# Nanobody interface with a Mycolicibacterium anti-sigma factor antagonist

Target, the anti-sigma factor antagonist of Mycolicibacterium psychrotolerans: MIVVSDETTQADGHTALPSDRLFALDAIPMDGVVVLAARGEVDLTTAPVLADAIASHLAAAPYGLIVDLSNVDFLASAGMTVLLEGHQSARRSEKRFGVVADGRGTSRPMKLMGLDRELSLHATLSDALSDFR

Starting nanobody (VHH): QVQLQESGGGLVQPGGSLRLSCAASGDISNIHTVGWYRQAPGHQRELVAVKTSSGSTYYTESVKGRFTISRDNARKMVYLQMNSLKPEDTAVYYCNAALLYTTPTRYLLDRYWGQGTQVTVSS

In silico complex, binder last:
């Protein structure tokens, strides 16, 4: 007999089950630009994954990168540092670097920290792609 | 996938020390980060310490200089050495591991938790 109860659903947060998806990122090539579409949260734990993706795909993208944060719920300072370093790396390689963000947890903190003066921030992916033309 | 089991929690006087251990089992080849979080009554779970596969470490400000995260890959262990303990350190401490799965176009980071161990710094 299989009994399903609140005790088997891990109500207290101490689970014997595998964890949940903390962060996901897809690299999407678009005519010499690579779009890095991220999901989840970008914090101290996940920011290095974003950094590695930026480094790997910037090298392969002749025109540059767009980091799409539309589905990112929260961008911590570690993530902002990664974006700044990605921008600087793209600049050294004479490539473009755009960021898509229009959320309270992403674009708002970046603007409050003054990153809009250093980064090309766009509200939509369409706007970011138009800027690469 | 990874399973995590903490040990070493208990009751200690202010100024004392404890060493938390976390035994990992399963496939640890994909571990991207290991860490310790804690949750005190009435508070959200907070990050205490994290160590990346490259060896970089981070500590929340309130524990810097007192806590040390370390990892023994051969024994599949993660440790948190806690010195100069304060009543404010009273919490349930959770071991954490994040595993990274990659393909050329996809990056997936999955997080695993231990069941927690209670640390009480008594008066």

The site comprises a target strand (L22 to A27), the loop before it (D20, R21), a helical face (T46 to H57) and the adjoining loop residues L44 and T45. The binder's CDR3 pairs backbone to backbone with the strand, while binder H32 in CDR1 and Y58 in CDR2 touch target V49 and L44, respectively. Numbering is sequential along each chain and follows no antibody scheme.

All structures and binding outcomes here are computed, not measured. Each trial edits the binder's best version so far, called the working design, and is compared with it.

## CDR3 along the target strand

Trial 1 is Y107->E/R111->S. Binder Y107 lies against target L25, V49, A53 and H57 and hydrogen bonds to H57, while R111 forms a salt bridge with target D20 and touches L22. The pair is computed to be strongly unfavorable. No reliable pose emerges. Placing a carboxylate in a largely nonpolar patch is a plausible cause, though the edits are not separated.

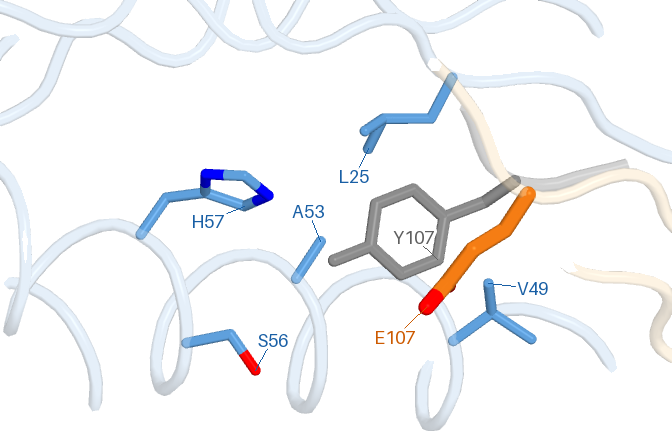
Y107->E laid onto the earlier pose, with the old side chain gray, the new one orange, and target L25, V49, A53 and H57 blue. The close-ups each come from a single predicted structure, whose polar contacts are dashed; a bond that most other predictions lack is treated as absent in the text.

Trial 2, R111->Q, replaces only the arginine that pairs with target D20. The variant is predicted to bind better and becomes the working design. Q111 keeps the backbone hydrogen bond to D20 and rests against that residue, while the pose shifts and binder Y112 leaves target S19. The salt bridge appears dispensable, although the contacts do not explain the gain.

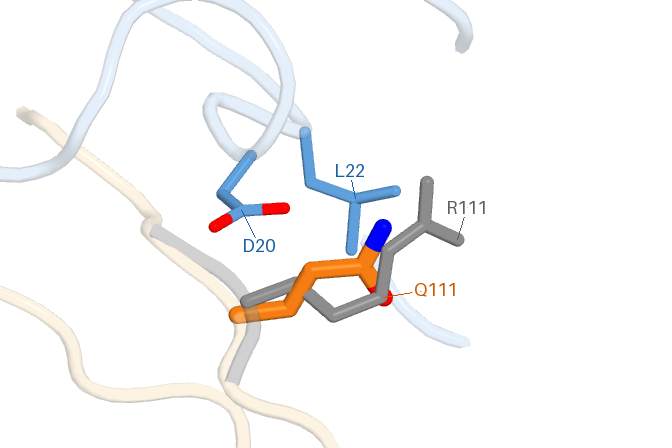
R111->Q beside target D20 and L22, with the old binder laid onto the new pose.

Trial 3 is Y101->W/R106->F. Binder Y101 has no steady contact, and R106 forms a salt bridge with target D26. The result is far inferior by the score. W101 remains unengaged, and F106 lies on target A24 and D26. The pose shifts, adding some packing but breaking hydrogen bonds from binder H32 to target T45 and from binder L109 to target L22. Losing the charge pair may contribute.

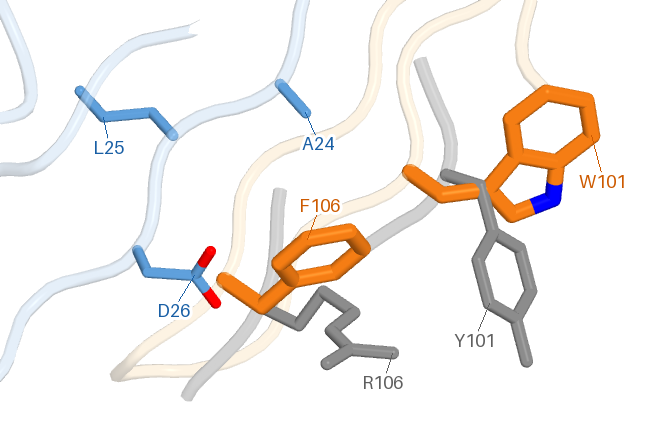
Y101->W/R106->F with target A24, L25 and D26, the old binder laid onto the new pose.

## Between the strand and the helix

Trial 4 is L109->I/D110->N. Binder L109 sits among target L22, F23, T46 and V49, and D110 forms a salt bridge with target R21. The pair is predicted to be neutral and is not kept. I109 has the same neighbors, and N110 hydrogen bonds to R21, so these conservative replacements seem to preserve the local fit.

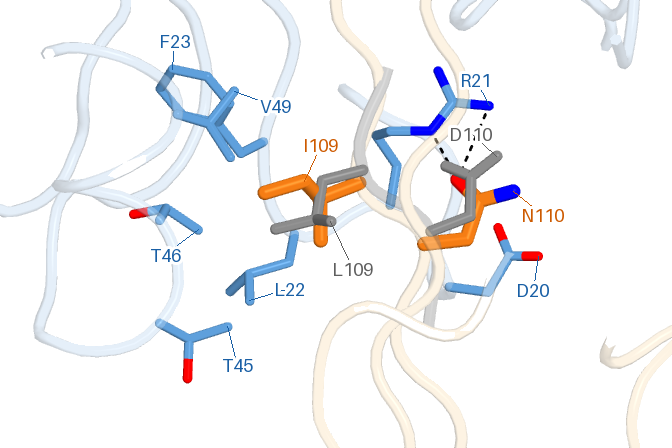
L109->I/D110->N with target R21, L22, F23, T46 and V49.

Trial 5 is I28->L/L109->V. Binder I28, in CDR1, makes no lasting contact, while L109 occupies the pocket formed by target L22, F23, T46 and V49. This combination is computed to be favorable, and both edits are carried forward. L28 stays off the target, and V109 retains leucine's contacts. A compact, beta-branched residue may suit the extended backbone, but an effect of L28 cannot be excluded.

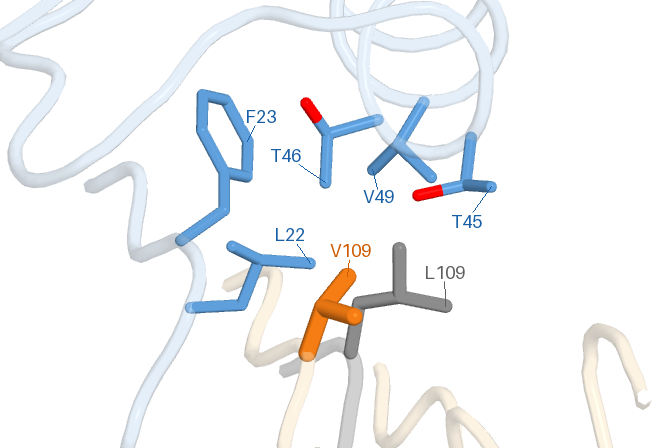
L109->V among target L22, F23, T46 and V49.

Trial 6 is T105->N/V109->L. Binder T105 pairs with the backbone of target A27, and V109 fills the pocket beside target F23. The variant is predicted to bind worse. N105 keeps the backbone bond and adds packing against A27, while L109 lacks valine's contact with target V49. This fits a preference for valine, although N105 may share the cost.

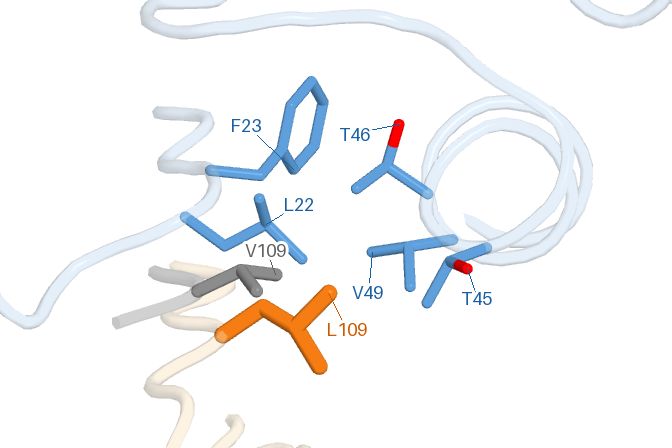
V109->L among target L22, F23, T46 and V49.

Trial 7 is L100->F/Y107->K. Both original residues touch target V49, and the tyrosine also spans target L25, A53 and H57. The edits are predicted to be strongly deleterious. The binder can no longer be placed with confidence. A charge in the tyrosine's site, crowding from F100, or both could be responsible.

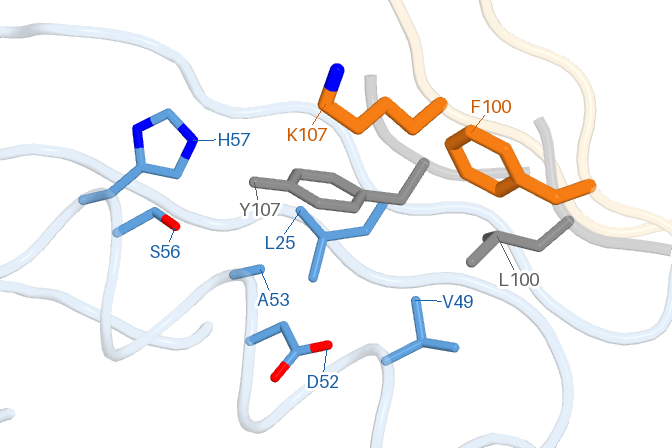
L100->F/Y107->K laid onto the earlier pose, with target L25, V49, A53 and H57.

Trial 8, Y107->F, removes just the hydroxyl that hydrogen bonds to target H57. It is inferior by the score. F107 keeps its backbone bond to target L25 and its packing on L25, V49 and A53, but loses contact with H57. This isolated edit suggests that the hydroxyl contributes something the ring alone cannot supply.

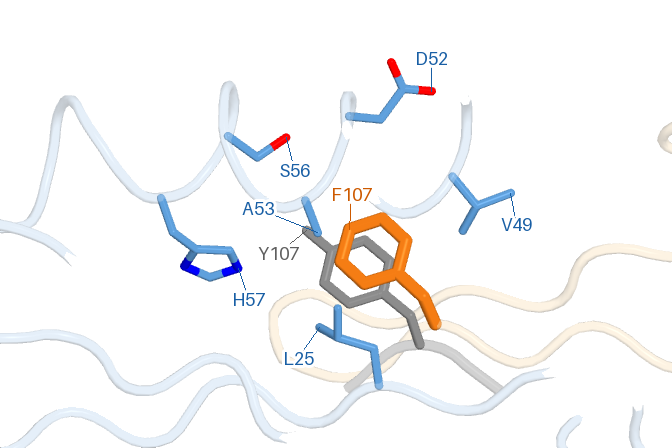
Y107->F against target L25, V49, A53 and H57.

## Target R21 and the neighboring strand

Trial 9, D110->E, lengthens the acidic side chain that rests against target R21 and pairs with its charge. The edit is computed to be unfavorable. In a shifted pose, E110 loses the salt bridge and only grazes target T15, L17 and L22. Binder V109 leaves target V49, and binder Q111 loses its backbone bond to target D20. Since the shorter asparagine is tolerated in trial 4, length may matter more than charge here.

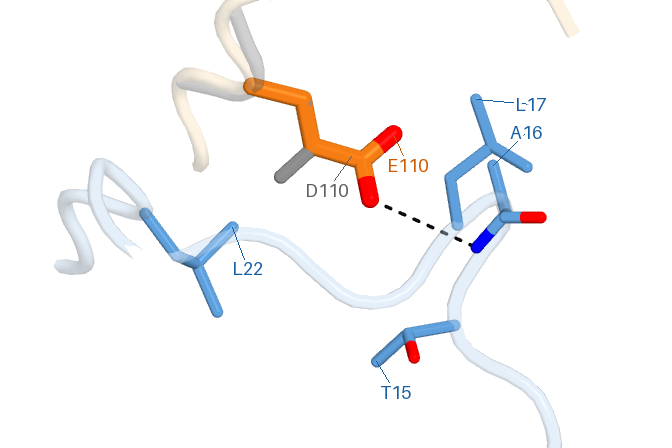
D110->E near target T15, A16, L17 and L22, with the old binder laid onto the new pose.

Trial 10 is Y107->L/L108->F. Binder Y107 bridges target L25 and the helix, while L108 lies on target R21 and A24. Predicted binding is much worse. There is no dependable pose to interpret, but leucine lacks both the ring and the hydroxyl with which tyrosine reaches the helix.

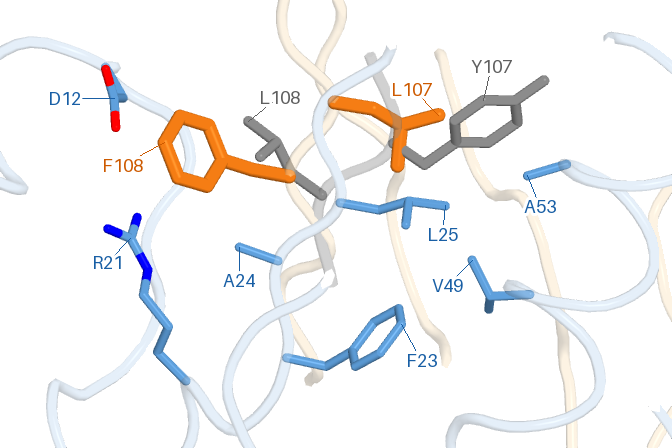
Y107->L/L108->F with target R21, A24, L25, V49 and A53.

Trial 11, L108->Y, changes only the residue lying on target R21 and A24. The score is about level, and the working design stands. Y108 touches the same partners, although binder V109 loses target V49. Position 108 seems to have room for a ring, perhaps because it faces away from the space between strand and helix.

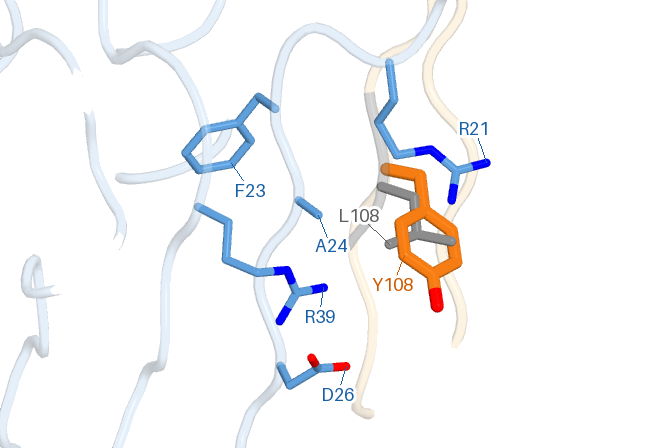
L108->Y near target R21, F23, A24 and D26.

Trial 12 is Y107->L/L108->Y, replacing the tyrosine that reaches target H57 and the leucine on target R21 and A24. The pair is computed to be strongly unfavorable. Y108 keeps its partners, while L107 touches target F23, L25 and V49 but misses A53 and H57. Binder P104 also loses its backbone hydrogen bond to H57. Because L108->Y alone is predicted to be neutral, the loss probably comes from Y107->L.

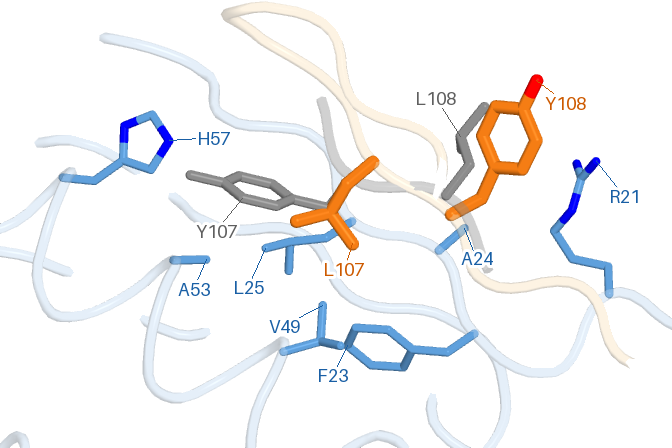
Y107->L/L108->Y with target R21, A24, L25, V49 and H57.

Trial 13 is T105->I/Y107->L. The original residues pair with the backbone of target A27 and L25, respectively, and the tyrosine ring covers the helix. This variant is far inferior by the score. The backbone bonds survive, but the pose shifts, L107 packs only against L25, and binder P104 again loses target H57. Strand pairing apparently cannot compensate for lost helix contact.

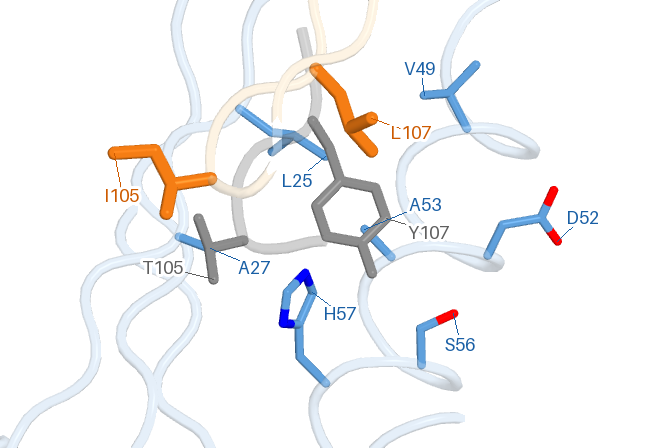
T105->I/Y107->L with target L25, A27, V49, A53 and H57.

## The helix and the flanking loops

Trial 14 is T33->Y/T105->Y. Binder T33, in CDR1, touches target T45, and T105 bonds to the backbone of target A27. The combination is predicted to be deleterious. Y33 still meets T45, and Y105 adds packing on target A27, P29 and H57, but binder V109 loses target T46 and V49. The larger rings may gain peripheral contact at the expense of the central fit.

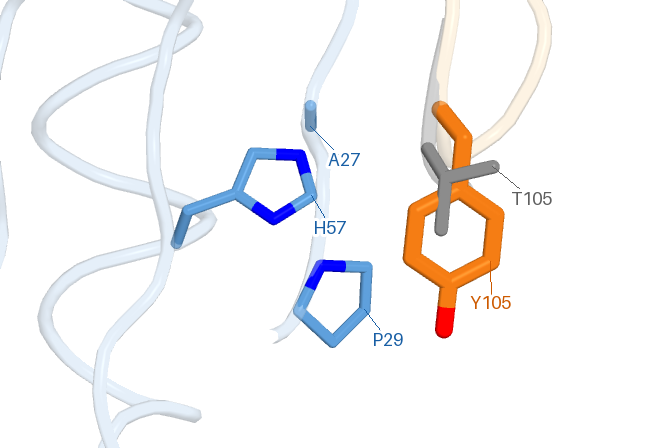
T105->Y beside target A27, P29 and H57.

Trial 15, V109->F, changes the side chain enclosed by target L22, F23, T46 and V49. The variant is predicted to bind much worse. Its placement on the target is uncertain. A pocket that accommodates valine, isoleucine and leucine is probably too tight for a rigid aromatic ring.

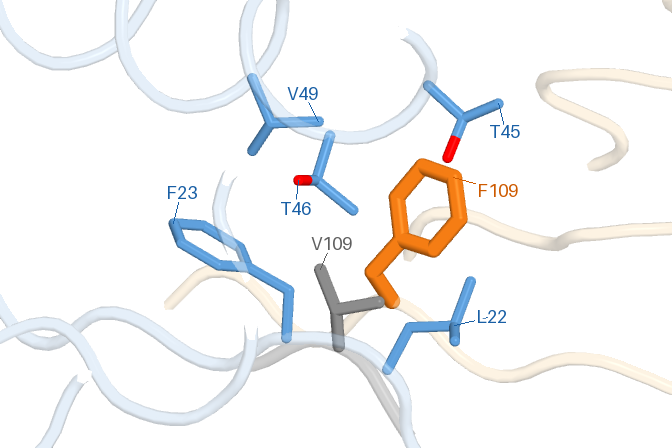
V109->F with target L22, F23, T46 and V49.

Trial 16 is Y58->E/Y107->Q. Binder Y58 rests on target L44, and Y107 on target L25, V49, A53 and H57. The computed effect is unfavorable. E58 still touches L44. Q107 keeps the backbone bond but packs only on V49, which binder V109 no longer reaches. Reduced helix coverage is a likely cost, though the contacts do not explain why it is milder than in the Y107->L variants.

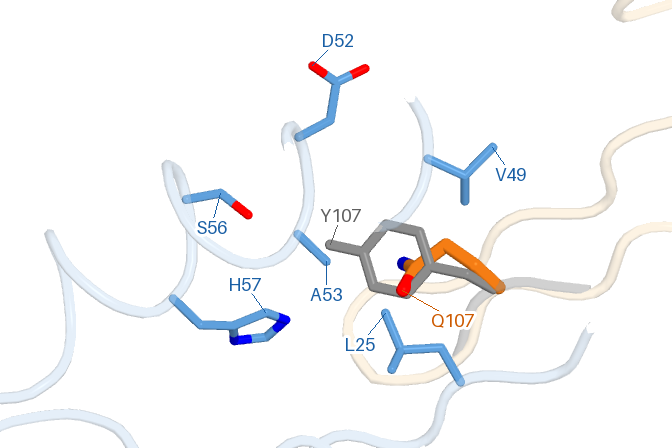
Y107->Q with target L25, V49, A53 and H57.

Trial 17 is Y58->A/Y112->F. Binder Y58 covers target L44, and in the current working design Y112 again touches target S19. The pair is inferior by the score. A58 has no persistent contact, and F112 only brushes target D20. Lost packing at either edge of the site could account for the result.

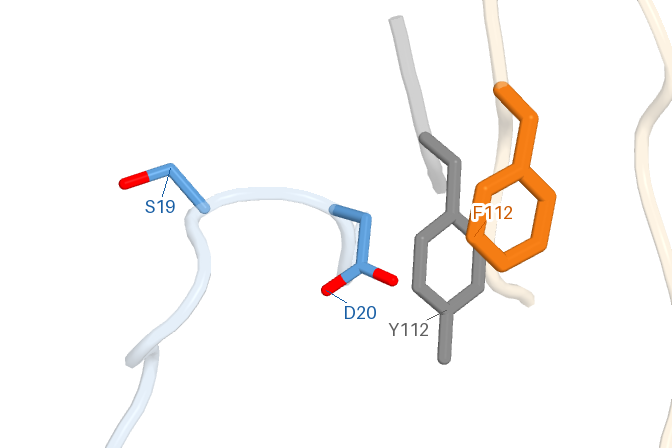
Y112->F near target S19 and D20.

Trial 18 is A98->L/L108->I. Binder A98 has no steady contact, and L108 lies on target R21 and A24. The edits are predicted to be beneficial, and both enter the working design. L98 reaches target L22 and T45, while I108 keeps leucine's partners. Binder V109 stops packing on L22, and binder D110 on R21, though the salt bridge remains. L98 may fill unused space and I108 may favor the strand conformation, but neither edit is tested alone.

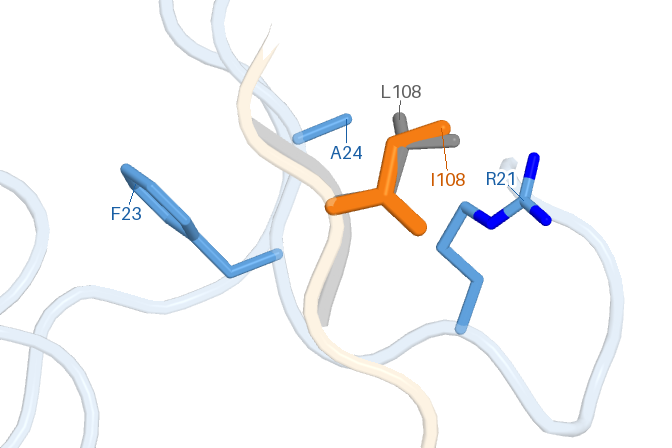
L108->I beside target R21, F23 and A24.

## The whole interface

The best design carries I28->L/A98->L/L108->I/L109->V/R111->Q. It is predicted to bind far better than the starting nanobody, and its interface is modelled with confidence.

Final sequence: QVQLQESGGGLVQPGGSLRLSCAASGDLSNIHTVGWYRQAPGHQRELVAVKTSSGSTYYTESVKGRFTISRDNARKMVYLQMNSLKPEDTAVYYCNALLLYTTPTRYIVDQYWGQGTQVTVSS

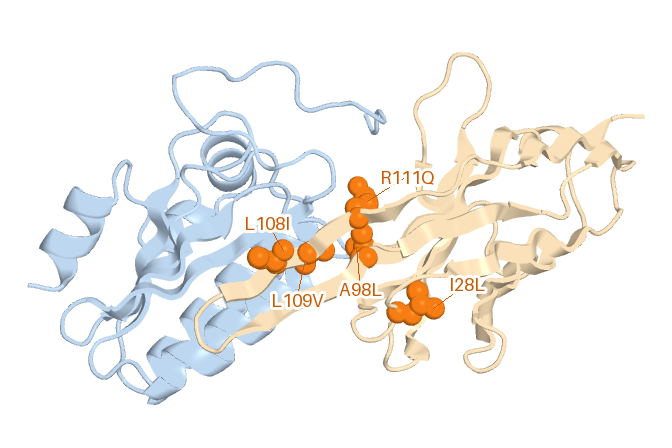
The final complex, with the target pale blue, the binder pale orange and the side chains that differ from the start as orange spheres.

The predictions favor a CDR3 that pairs with the target backbone between D20 and A27 while holding side chains against the helix. Binder position 107 needs tyrosine, with its ring on target L25, V49 and A53 and its hydroxyl at H57. Position 109 suits a compact aliphatic residue such as valine. Position 108 is more permissive, and isoleucine there is favored together with leucine at 98, which reaches target L22 and T45.

Around this core, the predictions favor a short polar side chain at binder 110 facing target R21, and glutamine over arginine at 111. Keeping binder R106 against target D26 and binder Y58 on target L44 is also supported, though only by paired edits. They argue against replacing Y107, putting an aromatic ring at 109, lengthening D110, or adding peripheral bulk that draws V109 away from the helix.